# Mutating a nanobody against a dynein heavy chain C-terminal domain

The target was a dynein heavy chain C-terminal domain-containing protein from Eumetazoa: MGLWYSDLLSRVKELDAWTQDMSLPGSVWLGGLFNPQSFLTAVMQQTARKMEWPLDKMCISVEVTKKWSEEMGCAPREGAYVHGLYVEGARWDMSAGSITESRNKELTPLVPVILLRSVTVDRQESRVAQMYACPLYKTKTRGPTFVWTFHMRTRDKPARWILGGVALLLQV

The starting binder was this nanobody: QVQLQESGGGLVQAGGSLRLSCAASGSVSDILEMGWYRQAPGKQREFVAISDGKYNDYAGSVKGRFTISRDNAKNTVYLQMNSLEPEDTAVYYCNVYDLIGDYWGQGTQVTVSA

Co-folded model of the target and the binder:
């Protein structure tokens, strides 16, 4: 039984308590959480219990939506919508659904709302879409502010983004 | 934006079979998952089956008896229900996830008589 798991999810929701009920926020501001790593772990743990999957074989699945936070009406039935992520060194192209080259004078453009869910590692690795393993940091300092690795769709070879030092940031 | 059309429900005797279908139309861009939930009178809605197009997952109570499948060209999901039991009696709801939202059908009644 996962009482501590349920308690963790409640604490995340308590951080957003002012937004409860009638106008439940459809999306969580990840950078505003006290511990974004704990939130991501809780997403995995919730799925592990529901699906009866072994937790040590699970990972976070990332899908960038075509919406911004003010357009989200409610939370998804599984996982979470999150927002407030910036990408340094690239941008997200909504129409292509992938990471793409920065525009002139775009240093850290904002990424649309992301749907976070959890899947097994086997399923993530078997996806046909080309993915870049994008590190997420809390700040531009990077290094010790590391939070997680988000696998992001890319039409270009992932090496391009690795060489460019492309990363996601919660604060700019 | 997404419209869901369910069909295939009805009355069947225990041990029988039914096949449900649900077609998605409208602004159907990158559908992530399609699936089925059910709700018996006086009970909470419960997960039945879901498919992401490559992998299928089932509630423990229906494993081995129900099979989900998708026709991605038609944005249609099917639920083949075999060896039906009276406890499978419920309204079955189609569910679609895409990058824009979470959509539900109106439900189709399945009744399994002893």

The target site combined helix residues (K50, M51, R123, S126), strand residues (E63, Y81, L115, R117) and loop residues (including T65, K67 and P76 to E78). Nothing was measured in a lab: all structures and outcomes were computed.

Numbering is sequential along each chain, not by an antibody scheme. All mutations were in the nanobody, and each trial was compared with the best design so far, called the reference.

## Trial 1: L32→Y and Y97→V

L32 in CDR1 rested against target E63, while Y97 in CDR3 lay against target R77 and hydrogen-bonded to the E78 backbone. The pair ranked worse.

No reliable binding pose emerged. Valine may have been too short to cover the arginine, or tyrosine too bulky at 32.

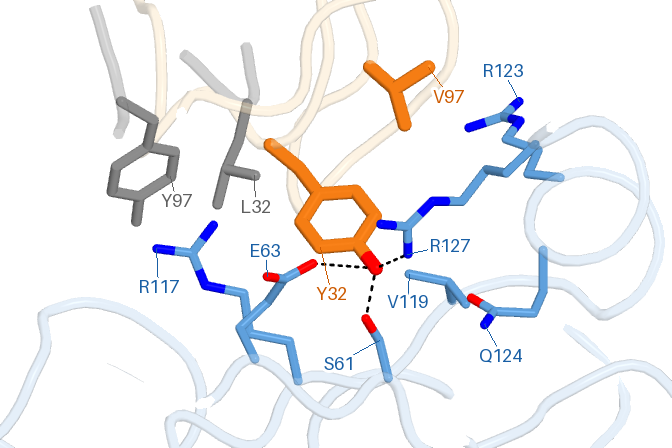
L32→Y and Y97→V with target E63, R117 and R123 (old side chains gray, new ones orange, target residues blue). Dashes in these pictures mark polar contacts in a single prediction; only those that persist from model to model count as bonds in the text.

## Trial 2: G101→S and D102→N

In CDR3, G101 grazed target Y81 and D102 leaned on target R77. The result was a predicted loss.

The variant could not be placed confidently. Serine may have restricted the loop, and asparagine removed a negative charge beside an arginine, but the effects could not be separated.

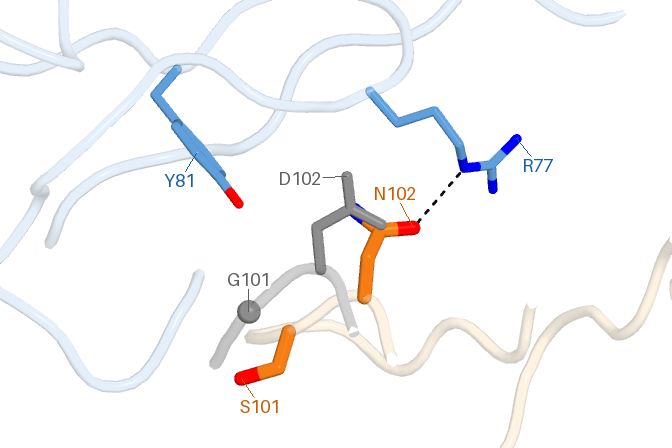
G101→S and D102→N with target R77 and Y81.

## Trial 3: D98→T and D102→N

D98 in CDR3 had no consistent target contact, and D102 sat against target R77. This variant ranked far better and became the reference.

T98 only brushed target Y81, and N102 stayed on R77. Nearby, binder L99 gained a backbone hydrogen bond to target Y81 and packing on L115, while binder I100 picked up target T65 but lost its backbone bond to K67. Binder Y37 and N95 stopped packing on R77.

Removing two negative charges may have let CDR3 settle differently. Since N102 appeared here too, S101 became the likelier culprit in trial 2.

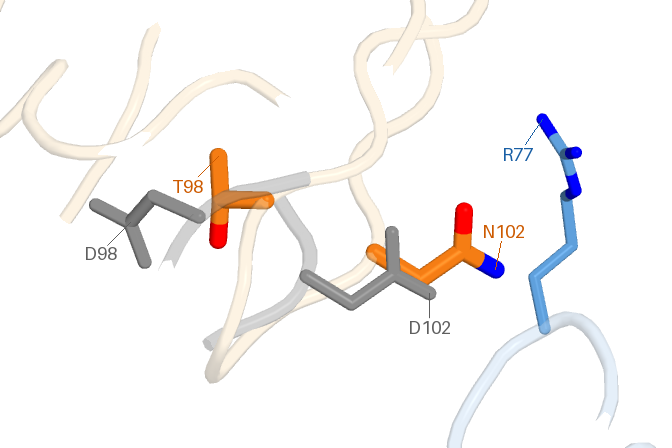
D98→T and D102→N with target R77.

## Trial 4: E33→A and D57→E

E33 in CDR1 formed salt bridges with target R77 and R117, despite the like charge of target E78 nearby. D57 in CDR2 touched target M51 and paired with R123. The mutations were predicted to be severely damaging.

The pose became uncertain. Alanine cannot form salt bridges, and glutamate, though still acidic, may have overreached at 57.

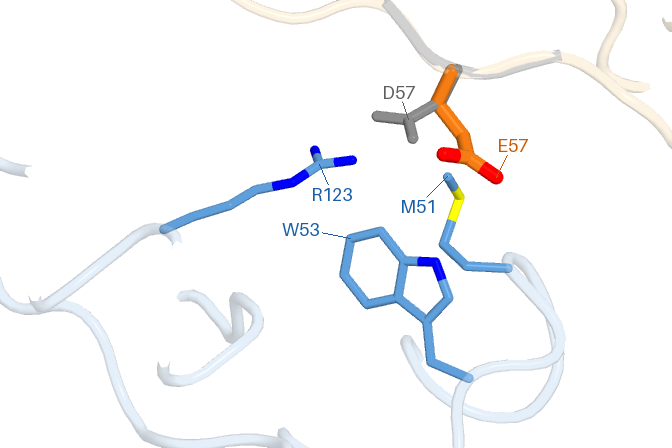
D57→E modelled on the reference pose, with target M51, W53 and R123.

## Trial 5: D57→Y and Y97→I

D57 bridged to target R123, and Y97 covered target P76 and R77 while bonding to the E78 backbone. A large predicted loss followed.

There was no dependable pose to inspect. Losing either the charge at 57 or the flat ring at 97 could explain it.

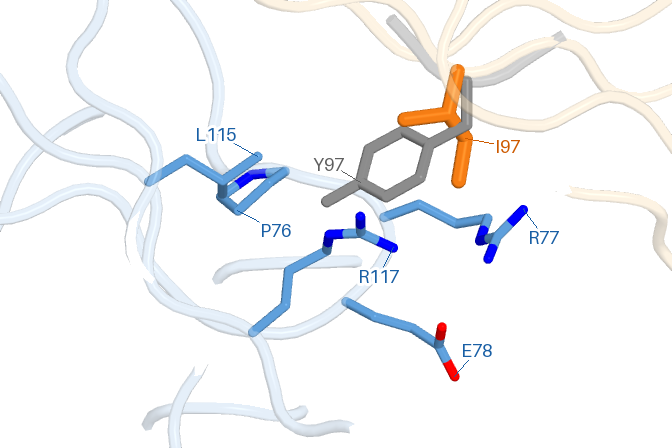
Y97→I modelled on the reference pose, with target P76, R77 and E78.

## Trial 6: I100→L and G101→F

I100 packed against target T65 and K67, and G101 skimmed target Y81. The combination was predicted to be advantageous, and both mutations were carried forward.

L100 kept that packing and added a backbone hydrogen bond to target Y81, which F101 scarcely contacted. A backbone bond needs no particular side chain, so a shift in loop shape may have been responsible.

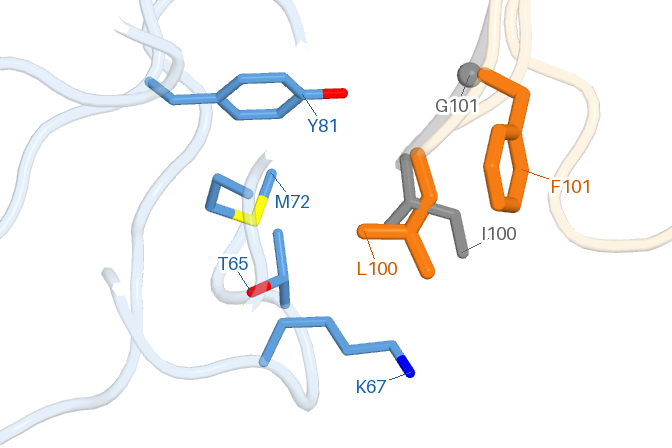
I100→L and G101→F with target T65, K67, M72 and Y81.

## Trial 7: L32→M and E33→D

L32 now rested on target R117, and E33 bridged target R77 and R117. Conservative as both mutations were, the variant was predicted to bind far worse.

It had no convincing pose. Aspartate is one carbon shorter and may not have reached both arginines, although methionine could also have contributed.

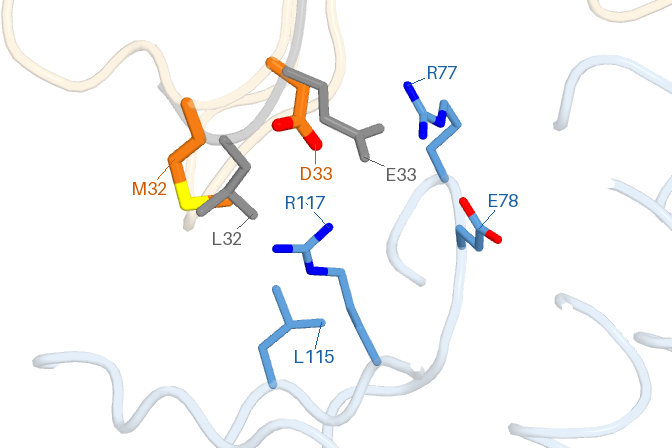
L32→M and E33→D modelled on the reference pose, with target R77, E78 and R117.

## Trial 8: Y55→F and L99→F

Y55 in CDR2 lay against target R123 and hydrogen-bonded to S126. L99 packed on target T65 and L115, with its backbone bonded to Y81. This pair ranked much worse.

Placement was unreliable. Phenylalanine lacks the hydroxyl for the S126 bond, and at 99 its ring may have been too large.

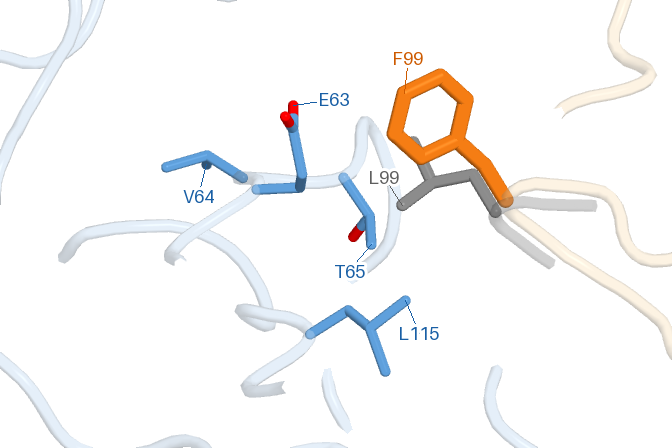
L99→F modelled on the reference pose, with target E63, T65 and L115.

## Trial 9: Y97→F and L100→I

Y97 touched target P76, R77 and R117 and bonded to the E78 backbone. L100 contacted target T65, K67 and Y81. The mutations were predicted to be tolerated, ranking about level, so the reference stayed.

F97 lost the hydrogen bond but packed on all four residues, suggesting that the ring mattered more than the hydroxyl. Binder E33 also no longer sat close to target E78. I100 kept all of leucine's contacts, including the Y81 bond, hinting that F101 had helped in trial 6.

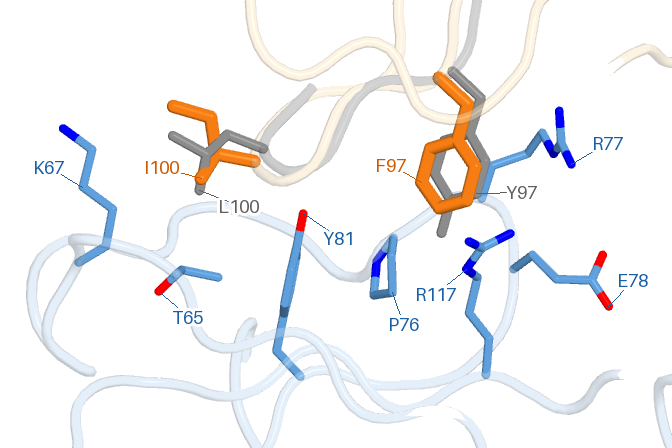
Y97→F and L100→I with target T65, K67, P76, R77 and Y81.

## Trial 10: L32→W and Y97→F

L32 and Y97 both touched target R117, with Y97 also spanning P76 to E78. The prediction was a large loss.

No trustworthy pose was found. Because F97 had been tolerated in trial 9, the bulk of tryptophan was the likelier cause.

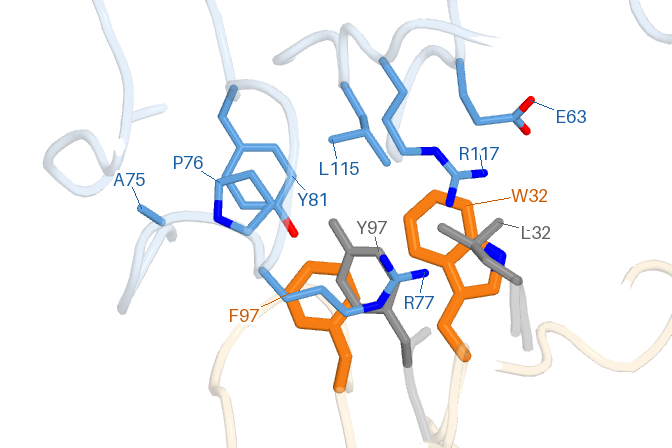
L32→W and Y97→F with target E63, P76, R77 and R117.

## Trial 11: Y55→F and T98→P

Y55 engaged target R123 and S126, whereas T98 had no steady partner. Together, the mutations were predicted to be very damaging.

The binding geometry was unresolved. This second loss with F55 suggested a role for the hydroxyl, but proline could equally have distorted CDR3.

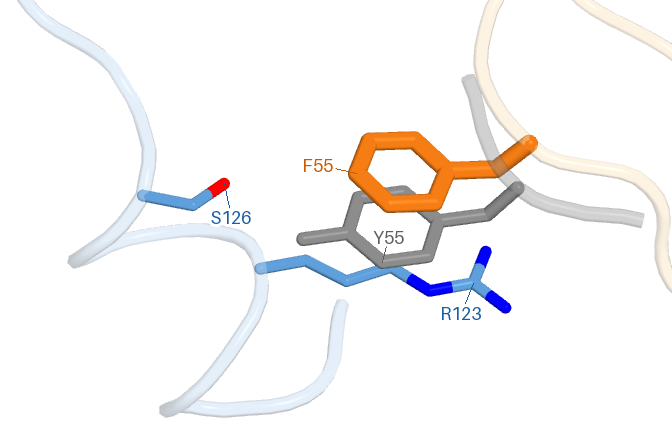
Y55→F with target R123 and S126.

## Trial 12: E33→A and N102→D

E33 paired with target R77 and R117, and N102 rested on R77. The variant ranked far below the reference.

It lacked a confident pose. The starting design had docked with D102, so losing the salt bridges at 33 seemed the larger problem.

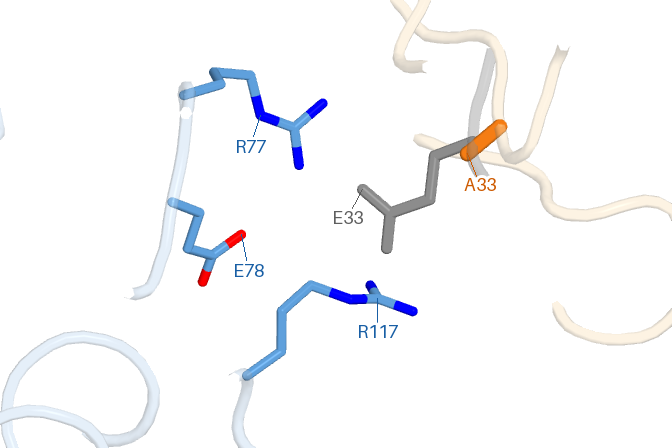
E33→A modelled on the reference pose, with target R77, E78 and R117.

## Trial 13: D57→Y and N95→Y

D57 contacted target M51 and R123, while N95 in CDR3 hydrogen-bonded to target R77. Predicted binding was much worse.

No clear pose resulted. Both small polar residues had become large rings, which may have crowded the interface and displaced the arginines' partners.

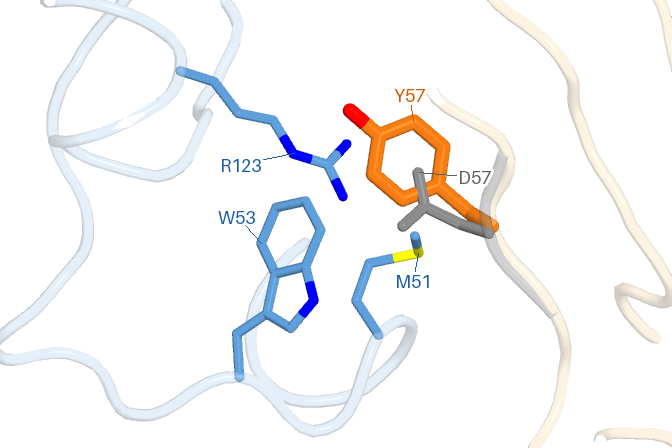
D57→Y modelled on the reference pose, with target M51, W53 and R123.

## Trial 14: K54→T and N102→E

K54 in CDR2 made only glancing contact with target S126, and N102 lay against target R77. This brought a large predicted loss.

The pose was uncertain, and those modest contacts did not explain the drop. Returning a negative charge to CDR3 was one possible cause.

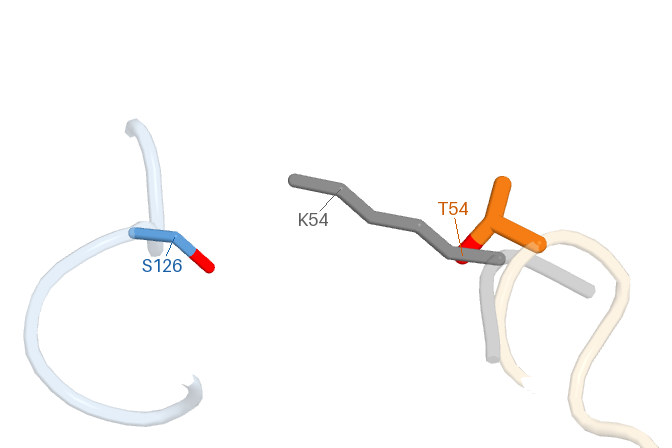
K54→T modelled on the reference pose, with target S126.

## Trial 15: E33→T and L99→D

E33 bridged target R77 and R117, and L99 packed against target T65 and L115. The pair was predicted to bind far worse.

The variant could not be docked reliably. Threonine removed the charge facing the arginines, while aspartate probably put one against a hydrophobic surface.

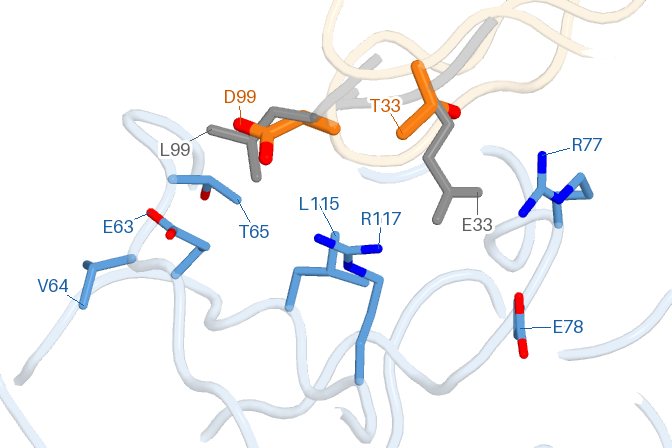
E33→T and L99→D modelled on the reference pose, with target T65, R77, L115 and R117.

## What this target wants

The best design came from trial 6 and carried D98→T, I100→L, G101→F and D102→N. It ranked far better than the start, with a moderately confident predicted interface.

Its sequence was: QVQLQESGGGLVQAGGSLRLSCAASGSVSDILEMGWYRQAPGKQREFVAISDGKYNDYAGSVKGRFTISRDNAKNTVYLQMNSLEPEDTAVYYCNVYTLLFNYWGQGTQVTVSA

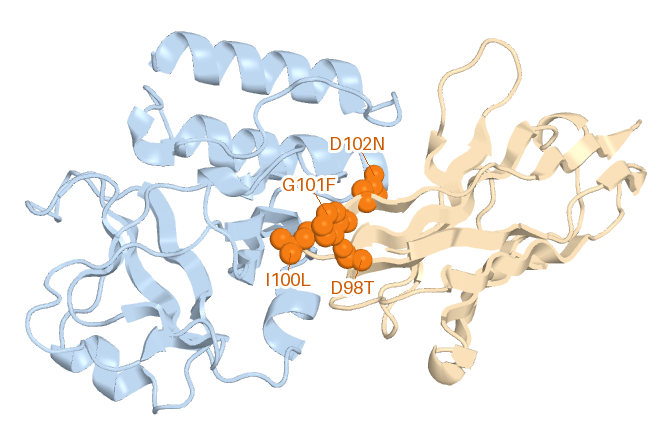
The final complex, with the target pale blue, the binder pale orange and the mutated side chains as orange spheres.

The predictions favor partners for the target's three arginines. Binder E33 bridged R77 and R117, and binder D57 paired with R123. An aromatic ring at 97, tyrosine or phenylalanine, covered target P76, R77 and R117. Binder Y37 and N95 added hydrogen bonds to R77, Y55 linked target R123 and S126, and F47 packed on target K50 and M51.

In CDR3, they favor leucine at 99 against target L115, leucine or isoleucine at 100 against target T65 and K67, and a backbone that bonds to target Y81. The best design also had neutral residues at 98 and 102 and phenylalanine at 101.

They argue against replacing binder E33, D57 or L99, even with similar residues, enlarging L32, dropping the hydroxyl of Y55 or losing the ring at 97. Every trial changed two positions, so these single-position preferences remain inferences.